# Design review: a minibinder against a Promicromonospora heavy-metal-associated domain

The surface covered by the binder ran from one face of a helix, through a loop bearing a tryptophan and exposed backbone groups, onto neighboring strands that carried arginines. It belonged to a heavy-metal-associated domain-containing protein from Promicromonospora, and the sequence used may represent a single domain of that protein.

Target sequence: MRTTELYVNTGTCEHCRRALFTELSAVPGVWRVRIDATSGLVTFRTLSPVDRTRVETAVTDAGFEVRAWR

The starting design was a helical minibinder of 79 residues: MSEAEDRFEEIVFKYPSLQKVGNEYQEELGEDEELYEEFIRKGVEVLEAALAKGDEELAVRKLKEVGEELKKKLKEKKS

In silico complex, binder last:
């Protein structure tokens, strides 16, 4: 069980956060996606190492951009 | 973390339909730790029972039923 953290240049609107949640939650093995729109902090849990390229694609598909990985 | 959470995640990650449903309900219920934990424990129970029968559609339906019940409790607590 692993917790992954990253920062995204997300907007503050509910639609923006919902779109990001939807795209990340569709990544295989991603669980408990949580997004803090104020800080841009995104956290989620996985049983195995997540493919960072897939996560970045999901973020881009939602209309945002990964700023940093923690 | 409880073994129930580990078991829940192990089950739902095998079935994309269950992962989707589980993620949707855990987001809404995650505001209340007690209701989140109840969702996980009841979820494991209904998922194991349905999947022991090999019935993924039943598993999806039962997990939704658990999630909807707990969403109602969450709304009642916020009133």
């Amino acid at each position: 069980m692993r917790t992954t953290e990253l920062y995204v240049n997300t907007g503050t609107c509910e639609h923006c956060r919902r779109a990001l949640f939807t795209e990340l939650s569709a990544v295989p093995g991603v669980w408990r996606v949580r997004i803090d729109a104020t800080s841009g902090l995104v956290t989620f849990r996985t049983l195995s190492p997540v493919d960072r390229t897939r996560v970045e694609t999901a973020v881009t598909d939602a209309g945002f951009e990964v700023r940093a990985w923690r | 973390m409880s073994e129930a959470e580990d078991r829940f995640e192990e089950i739902v990650f095998k079935y994309p339909s269950l992962q989707k449903v589980g993620n949707e309900y855990q987001e809404e219920l995650g505001e209340d730790e007690e209701l989140y934990e109840e969702f996980i424990r009841k979820g494991v129970e209904v998922l194991e029972a349905a999947l022991a029968k090999g019935d993924e559609e039943l598993a999806v339906r039962k997990l939704k039923e658990v999630g909807e019940e707990l969403k109602k409790k969450l709304k009642e607590k916020k009133s």

None of these binders was made or assayed; all structures and outcomes were computed. Each trial applied one or two swaps to the working design, meaning the best binder up to that point. Swaps always name binder residues.

## The tryptophan loop and its flanks

Trial 1 combined Glu9Ile in helix 1 with Arg41Ala in helix 3. The starting design had no reliable placement on the target, so neither old residue had assignable contacts. In the prediction, Glu9Ile + Arg41Ala seemed to help binding, and both swaps were kept. Ile9 rested against target Met1, Trp31 and Leu47, while Ala41 made no lasting contact. A nonpolar side chain probably suited that patch better than an acid, although the swaps were not separated.

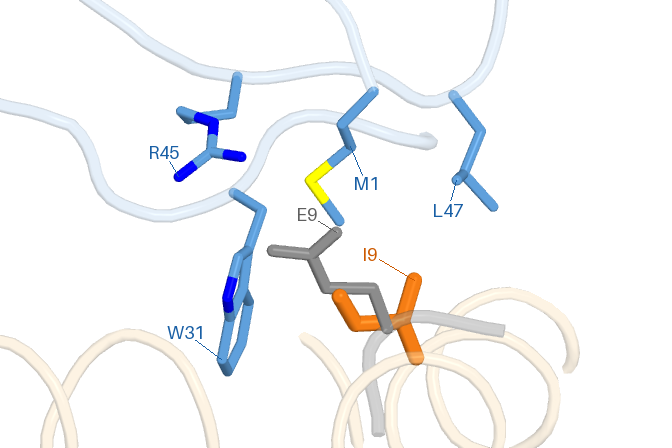
Glu9Ile near target Met1, Trp31, Arg45 and Leu47, with the old side chain in gray, the new one in orange and target residues in blue. Throughout, dashed lines are the polar contacts of just the one model drawn; the description keeps to bonds found in a majority of the models.

Trial 2 made Asn23Gln + Glu27Lys in helix 2. Asn23 had touched target Ser25 and Trp31 and hydrogen-bonded to the backbone of Val30 and Arg32; Glu27 had paired with target Arg17 and touched Phe21. Carrying these swaps, the binder was predicted to be much stronger, and it became the working design. In a shifted pose, Gln23 bonded to the target backbone at Ser25, Val27, Gly29 and Val30 and lay against Pro28 and Trp31. Lys27 met target Ser25 and Ala26, and binder Glu5 gained a salt bridge to target Arg32. The longer amide plausibly reached further into the loop, though the charge reversal may also have contributed.

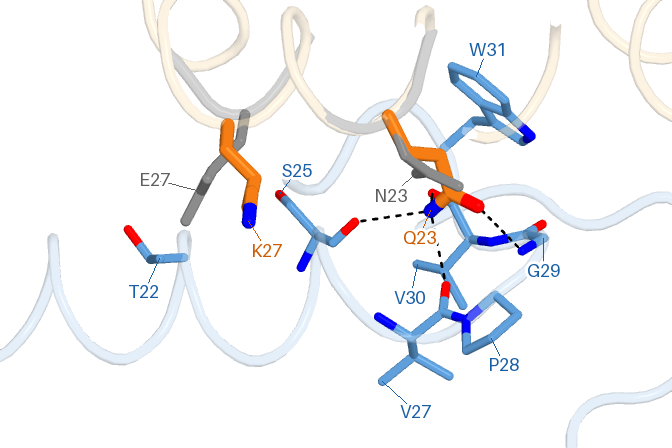
Asn23Gln + Glu27Lys with target Thr22, Ser25 and Val27 through Trp31, the old binder overlaid on the new pose.

Trial 3 introduced Glu5Ala + Lys27Pro. Glu5 had formed salt bridges with target Arg32 and Arg45, and Lys27 had leaned on target Ser25 and Ala26. The computed binding verdict was strongly unfavorable, and the pair was dropped. No dependable pose remained. Losing the acid and putting proline inside a helix were both plausible causes.

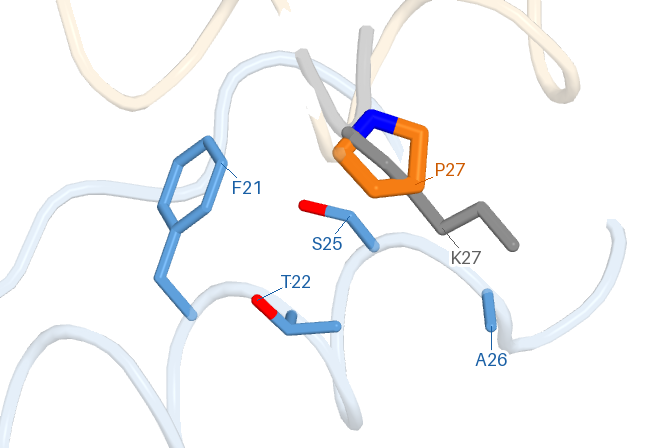
Lys27Pro beside target Phe21, Thr22, Ser25 and Ala26.

Trial 4 tried Met1Phe + Gln23Glu. The binder's Met1 had touched target Arg45, while Gln23 had bonded along the target loop's backbone. Under these swaps, predicted affinity moved sharply downward, and neither was kept. Phe1 only grazed target Arg45. Glu23 bonded to target Trp31 but retained only Gly29 among its backbone partners. A carboxylate cannot donate hydrogen bonds to backbone carbonyls as an amide can, which may explain the loss.

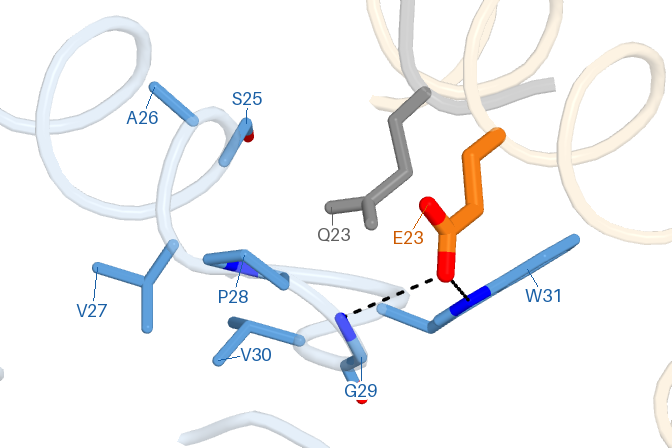
Gln23Glu with the target stretch from Ser25 to Trp31.

## The arginines and the rim of the site

Trial 5 paired Phe8His with Glu37Tyr. Phe8 had sat against target Trp31, and Glu37 had formed a salt bridge with target Arg32. The variant's modelled affinity appeared far lower than that of the working design, which stayed in place. His8 still touched target Trp31, and Tyr37 hydrogen-bonded to target Arg32, but binder Gln23 lost part of its hold on the loop. A more polar neighbor for the tryptophan and the missing charge pair could each have been costly.

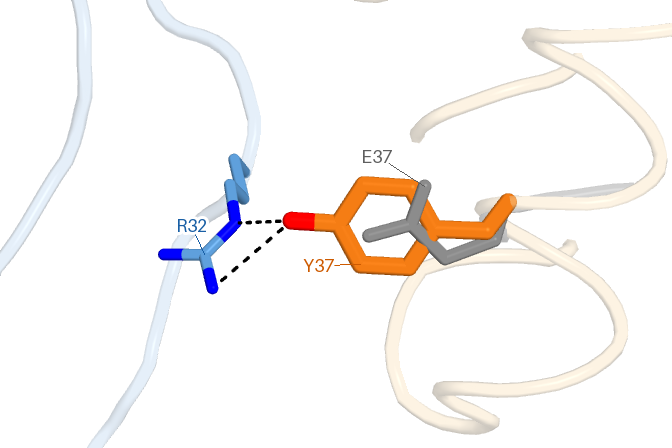
Glu37Tyr beside target Arg32.

In trial 6, it was Glu5Gln + Glu31Arg that was evaluated. Glu5 had paired with target Arg32 and Arg45, and Glu31, in a binder loop, had touched target Phe21. The result was a far looser predicted binder, and it was discarded. It could not be placed reliably, so no new contacts could be read. Removing acids and adding an arginine probably suited this arginine-rich surface poorly.

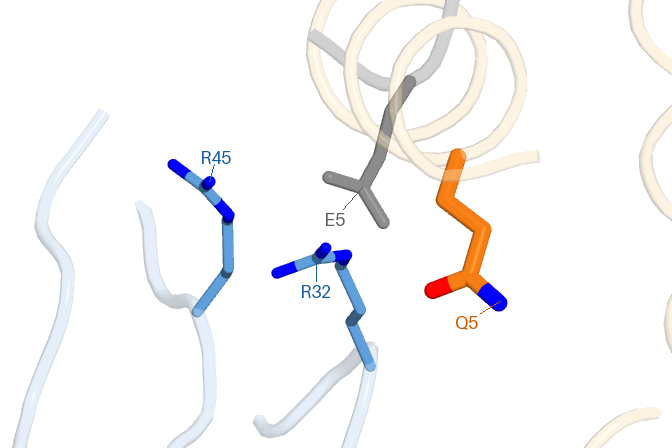
Glu5Gln with target Arg32 and Arg45.

Trial 7 made Ile9Thr + Gln26Pro. Ile9 had touched target Met1 and Trp31; Gln26 had bonded to the target backbone at Ser25, Val30 and Arg32. The pair seemed to hurt predicted binding severely and was set aside. No trustworthy pose emerged. Proline removed the side-chain amide and may have distorted helix 2, while threonine offered less nonpolar surface.

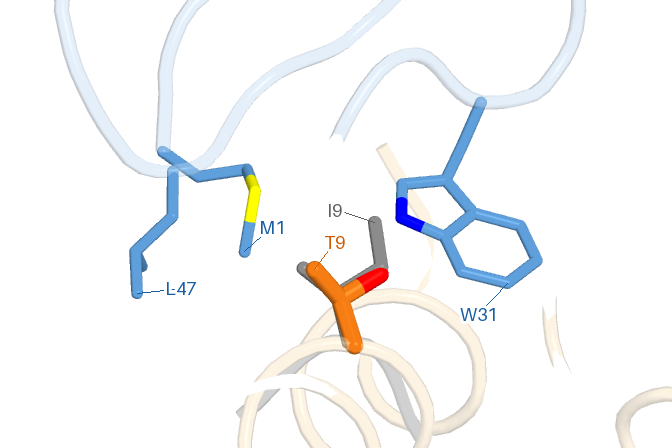
Ile9Thr with target Met1, Trp31 and Leu47, the variant overlaid on the earlier design's pose.

Trial 8 introduced Glu5Trp + Tyr36Glu. Glu5 had bridged target Arg32 and Arg45, and Tyr36 had lain against target Arg32 and bonded to its backbone. With these swaps, the binder was expected to be weaker than the working design and was not retained. Trp5 lay on target Trp31 and Arg32, while binder Glu36 and Glu37 paired with target Arg34. The new contacts apparently did not repay those given up.

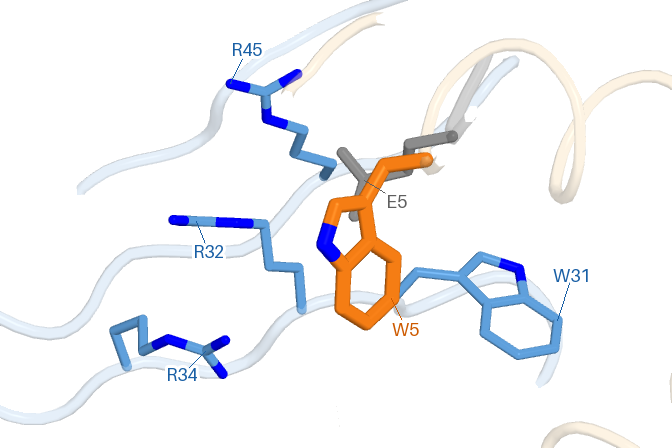
Glu5Trp among target Trp31, Arg32, Arg34 and Arg45.

Trial 9 tried Lys27Tyr + Tyr36Asp. Lys27 had met target Ser25 and Ala26, and Tyr36 had engaged target Arg32. For this pair, the predicted verdict on binding was heavily unfavorable, and the working design stood. Tyr27 reached target Glu14, Arg18 and Phe21, and Asp36 formed salt bridges with target Arg32 and Arg34. Binder Gln23, however, lost target Val27 and Pro28, suggesting that contacts at the rim came at the expense of the central loop.

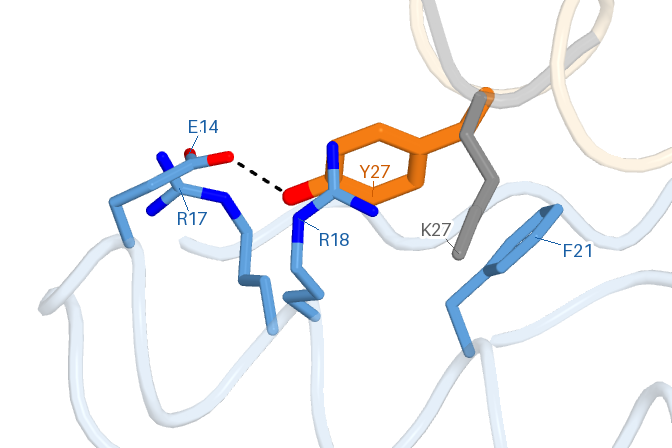
Lys27Tyr with target Glu14, Arg17, Arg18 and Phe21, the old binder overlaid on the new pose.

Trial 10 combined Phe8Val + Glu33Tyr. Phe8 had touched target Trp31, and Glu33 had paired with target Arg32 and Arg34. Under these swaps, computed affinity fell steeply, so both were dropped. Val8 had no persistent contact, Tyr33 merely rested on target Arg34, and binder Gln26 let go of target Ser25. Valine was probably too short to reach the tryptophan, and tyrosine could not replace the charge.

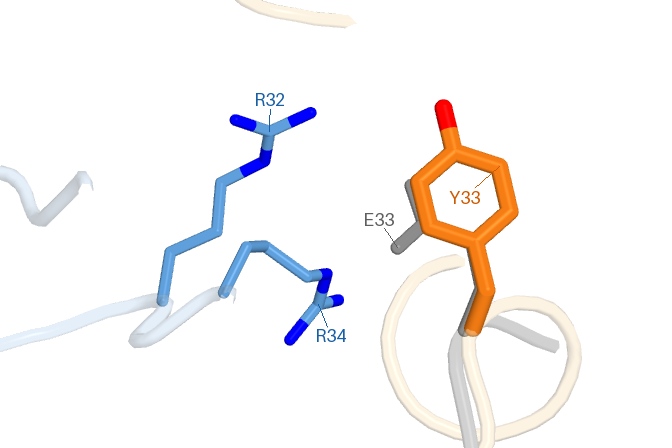
Glu33Tyr beside target Arg32 and Arg34.

Trial 11 made Val12Thr + Glu37Asp. Val12 had touched target Trp31, and Glu37 had paired with target Arg32. The variant's predicted affinity appeared higher, and it became the working design. Thr12 and Asp37 kept the same partners. Binder Ile9 regained target Leu47, while binder Lys27 lost target Ser25 and binder Glu33 lost its salt bridge to target Arg34. These contacts did not clearly explain the gain.

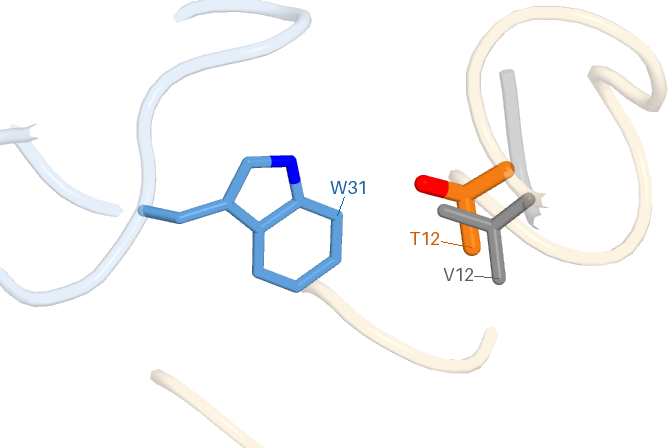
Val12Thr beside target Trp31.

Trial 12 put Glu5Tyr + Glu10Lys under evaluation. Glu5 had paired with target Arg32 and Arg45, whereas Glu10 had only brushed target Met1 and Leu47. The resulting binder was modelled as much looser and was discarded. Tyr5 lay against target Arg32, Lys10 skimmed target Leu47, and binder Asp37 lost its salt bridge. Poorer charge complementarity was the likely cause.

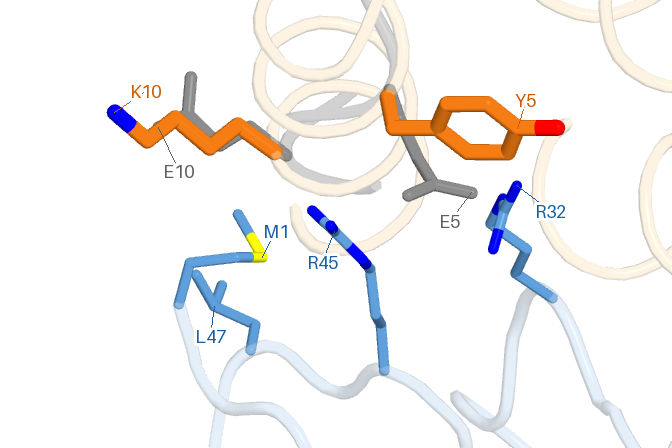
Glu5Tyr + Glu10Lys with target Met1, Arg32, Arg45 and Leu47.

## The outlying helix and the contacts around target Trp31

Trial 13 made the single swap Lys75Ala in helix 4, where the lysine had no regular contact with the target. It seemed not to matter for predicted binding and was not adopted. Ala75 also stayed clear of the target, which probably explained the indifference.

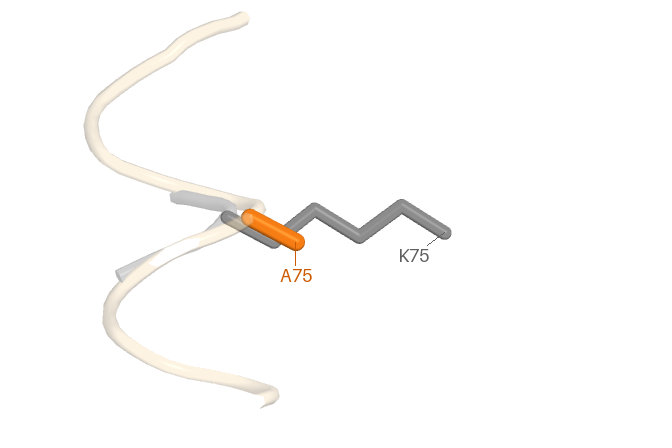
Lys75Ala, with no target residue near enough to be drawn.

Trial 14 introduced Ile9Glu + Lys27Arg. Ile9 had covered target Met1, Trp31 and Leu47, while Lys27 by then only grazed the target helix. Carrying this pair, the binder was predicted to be weaker, and the working design was unchanged. Glu9 kept target Trp31 and formed a salt bridge with Arg45, and Arg27 touched target Ser25. The added charge pair apparently did not replace the nonpolar cover.

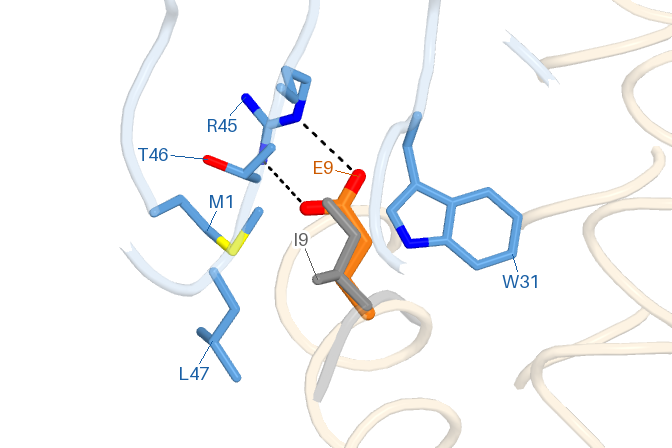
Ile9Glu with target Met1, Trp31, Arg45, Thr46 and Leu47.

Trial 15 tried Gln23Asn + Lys62Arg. Gln23 had bonded along the target loop, and Lys62, in helix 4, had no stable partner on the target. The modelled binding verdict was strongly unfavorable, and neither swap was kept. The pose shifted, and Asn23 returned to the target backbone at Val30 and Arg32, while several helix 1 contacts disappeared. Arg62 remained out of contact, so the shortened amide was the likelier cause, though it was not isolated.

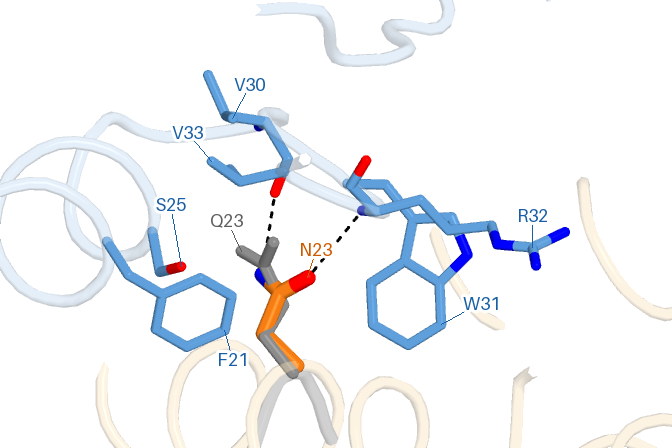
Gln23Asn with target Phe21, Ser25 and Val30 through Val33, the old binder overlaid on the new pose.

Trial 16 combined Glu5Trp + Gly30Ile. Glu5 had bridged target Arg32 and Arg45, and the backbone of Gly30 had bonded to target Arg34. Under these swaps, expected affinity dropped a long way, and they were set aside. Trp5 lay on target Trp31 and Arg32, and Ile30 met target Phe21, but binder Gln23 and Gln26 lost some backbone bonding. Besides the missing acid, added bulk may have pushed helix 2 away from the loop.

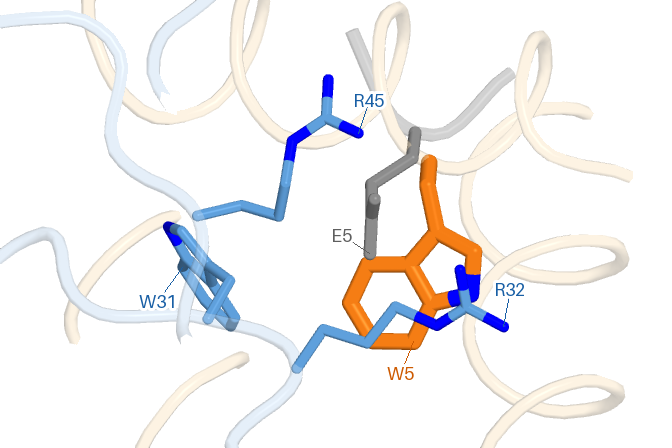
Glu5Trp beside target Trp31, Arg32 and Arg45.

Trial 17 made Tyr36Phe alone. Tyr36 had rested on target Arg32 and hydrogen-bonded to its backbone. The variant's computed affinity appeared higher, and it became the working design. Phe36 lay against target Trp31 as well as Arg32. Binder Glu33 recovered its salt bridge to target Arg34, while binder Gly30 lost its bond to that residue. Removing the hydroxyl probably let the ring settle against the tryptophan, outweighing the lost hydrogen bonding.

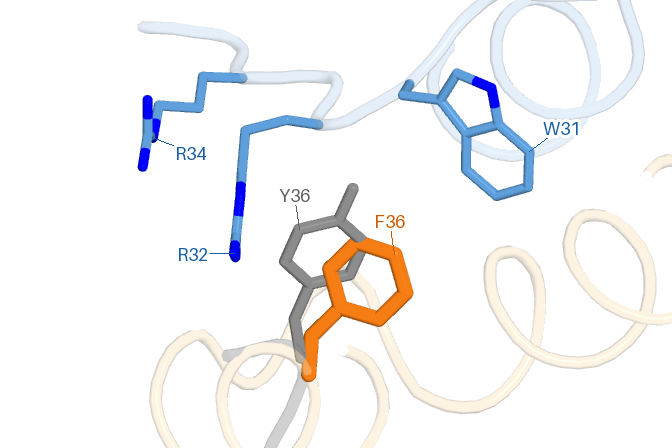
Tyr36Phe with target Trp31, Arg32 and Arg34.

In trial 18, the swap evaluated was Ile9Val, at a residue that had touched target Met1, Trp31 and Leu47. It gave a looser predicted binder and was not kept. Val9 no longer reached target Leu47, and binder Thr12 lost target Trp31. Isoleucine's extra carbon seemed to help fill this patch.

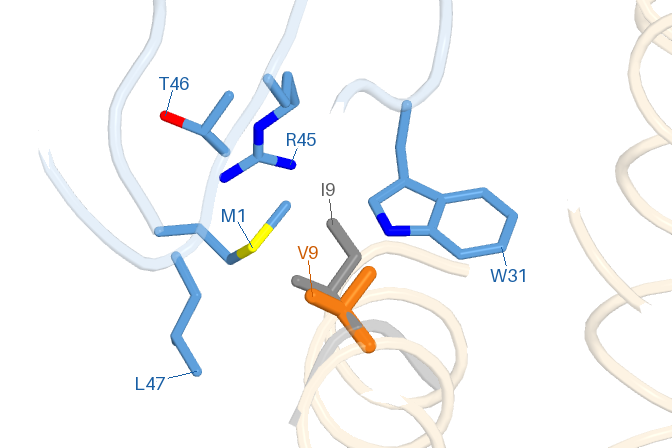
Ile9Val with target Met1, Trp31, Arg45, Thr46 and Leu47.

## The interface as a whole

The best design overall came from trial 17. It carried Glu9Ile + Val12Thr + Asn23Gln + Glu27Lys + Tyr36Phe + Glu37Asp + Arg41Ala, had a confidently modelled interface, and was predicted to bind far better than the start.

Final sequence: MSEAEDRFIEITFKYPSLQKVGQEYQKELGEDEELFDEFIAKGVEVLEAALAKGDEELAVRKLKEVGEELKKKLKEKKS

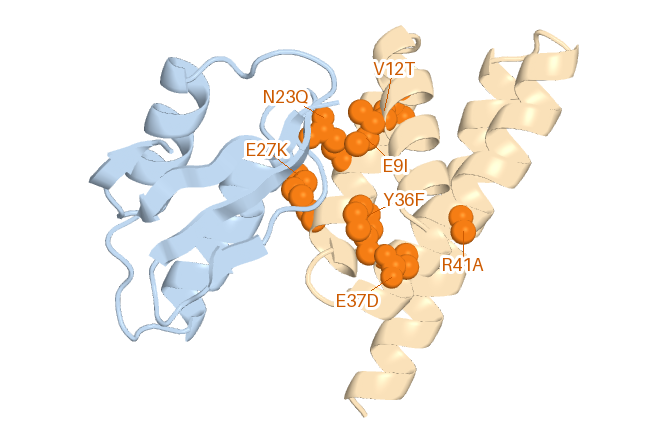
The final complex, with the target in pale blue, the binder in pale orange and side chains that differ from the start as orange spheres.

The predictions favored a largely nonpolar collar around target Trp31, built from binder Phe8, Ile9, Thr12 and Phe36, with Ile9 and Phe13 extending to target Leu47. Single swaps gave the cleanest evidence: isoleucine over valine at binder position 9, and phenylalanine over tyrosine at 36.

They also favored glutamines at binder positions 23 and 26, whose long, neutral amides bonded to the target loop's backbone. Around that center, they favored acids facing the target's arginines: binder Glu5 to Arg32 and Arg45, Asp6 to Arg45, Glu31 to Arg18, Glu33 to Arg34 and Asp37 to Arg32. These preferences rested on paired swaps and modelled contacts, and so were less certain.

With the same caution, the predictions argued against removing the acid at binder position 5, shrinking the side chain or making it polar at 8 or 9, and shortening or charging the amide at 23. They also disfavored proline in helix 2, bulk at 30 and acids at 36. A new salt bridge did not improve predicted binding when it displaced nonpolar packing near the target's tryptophan.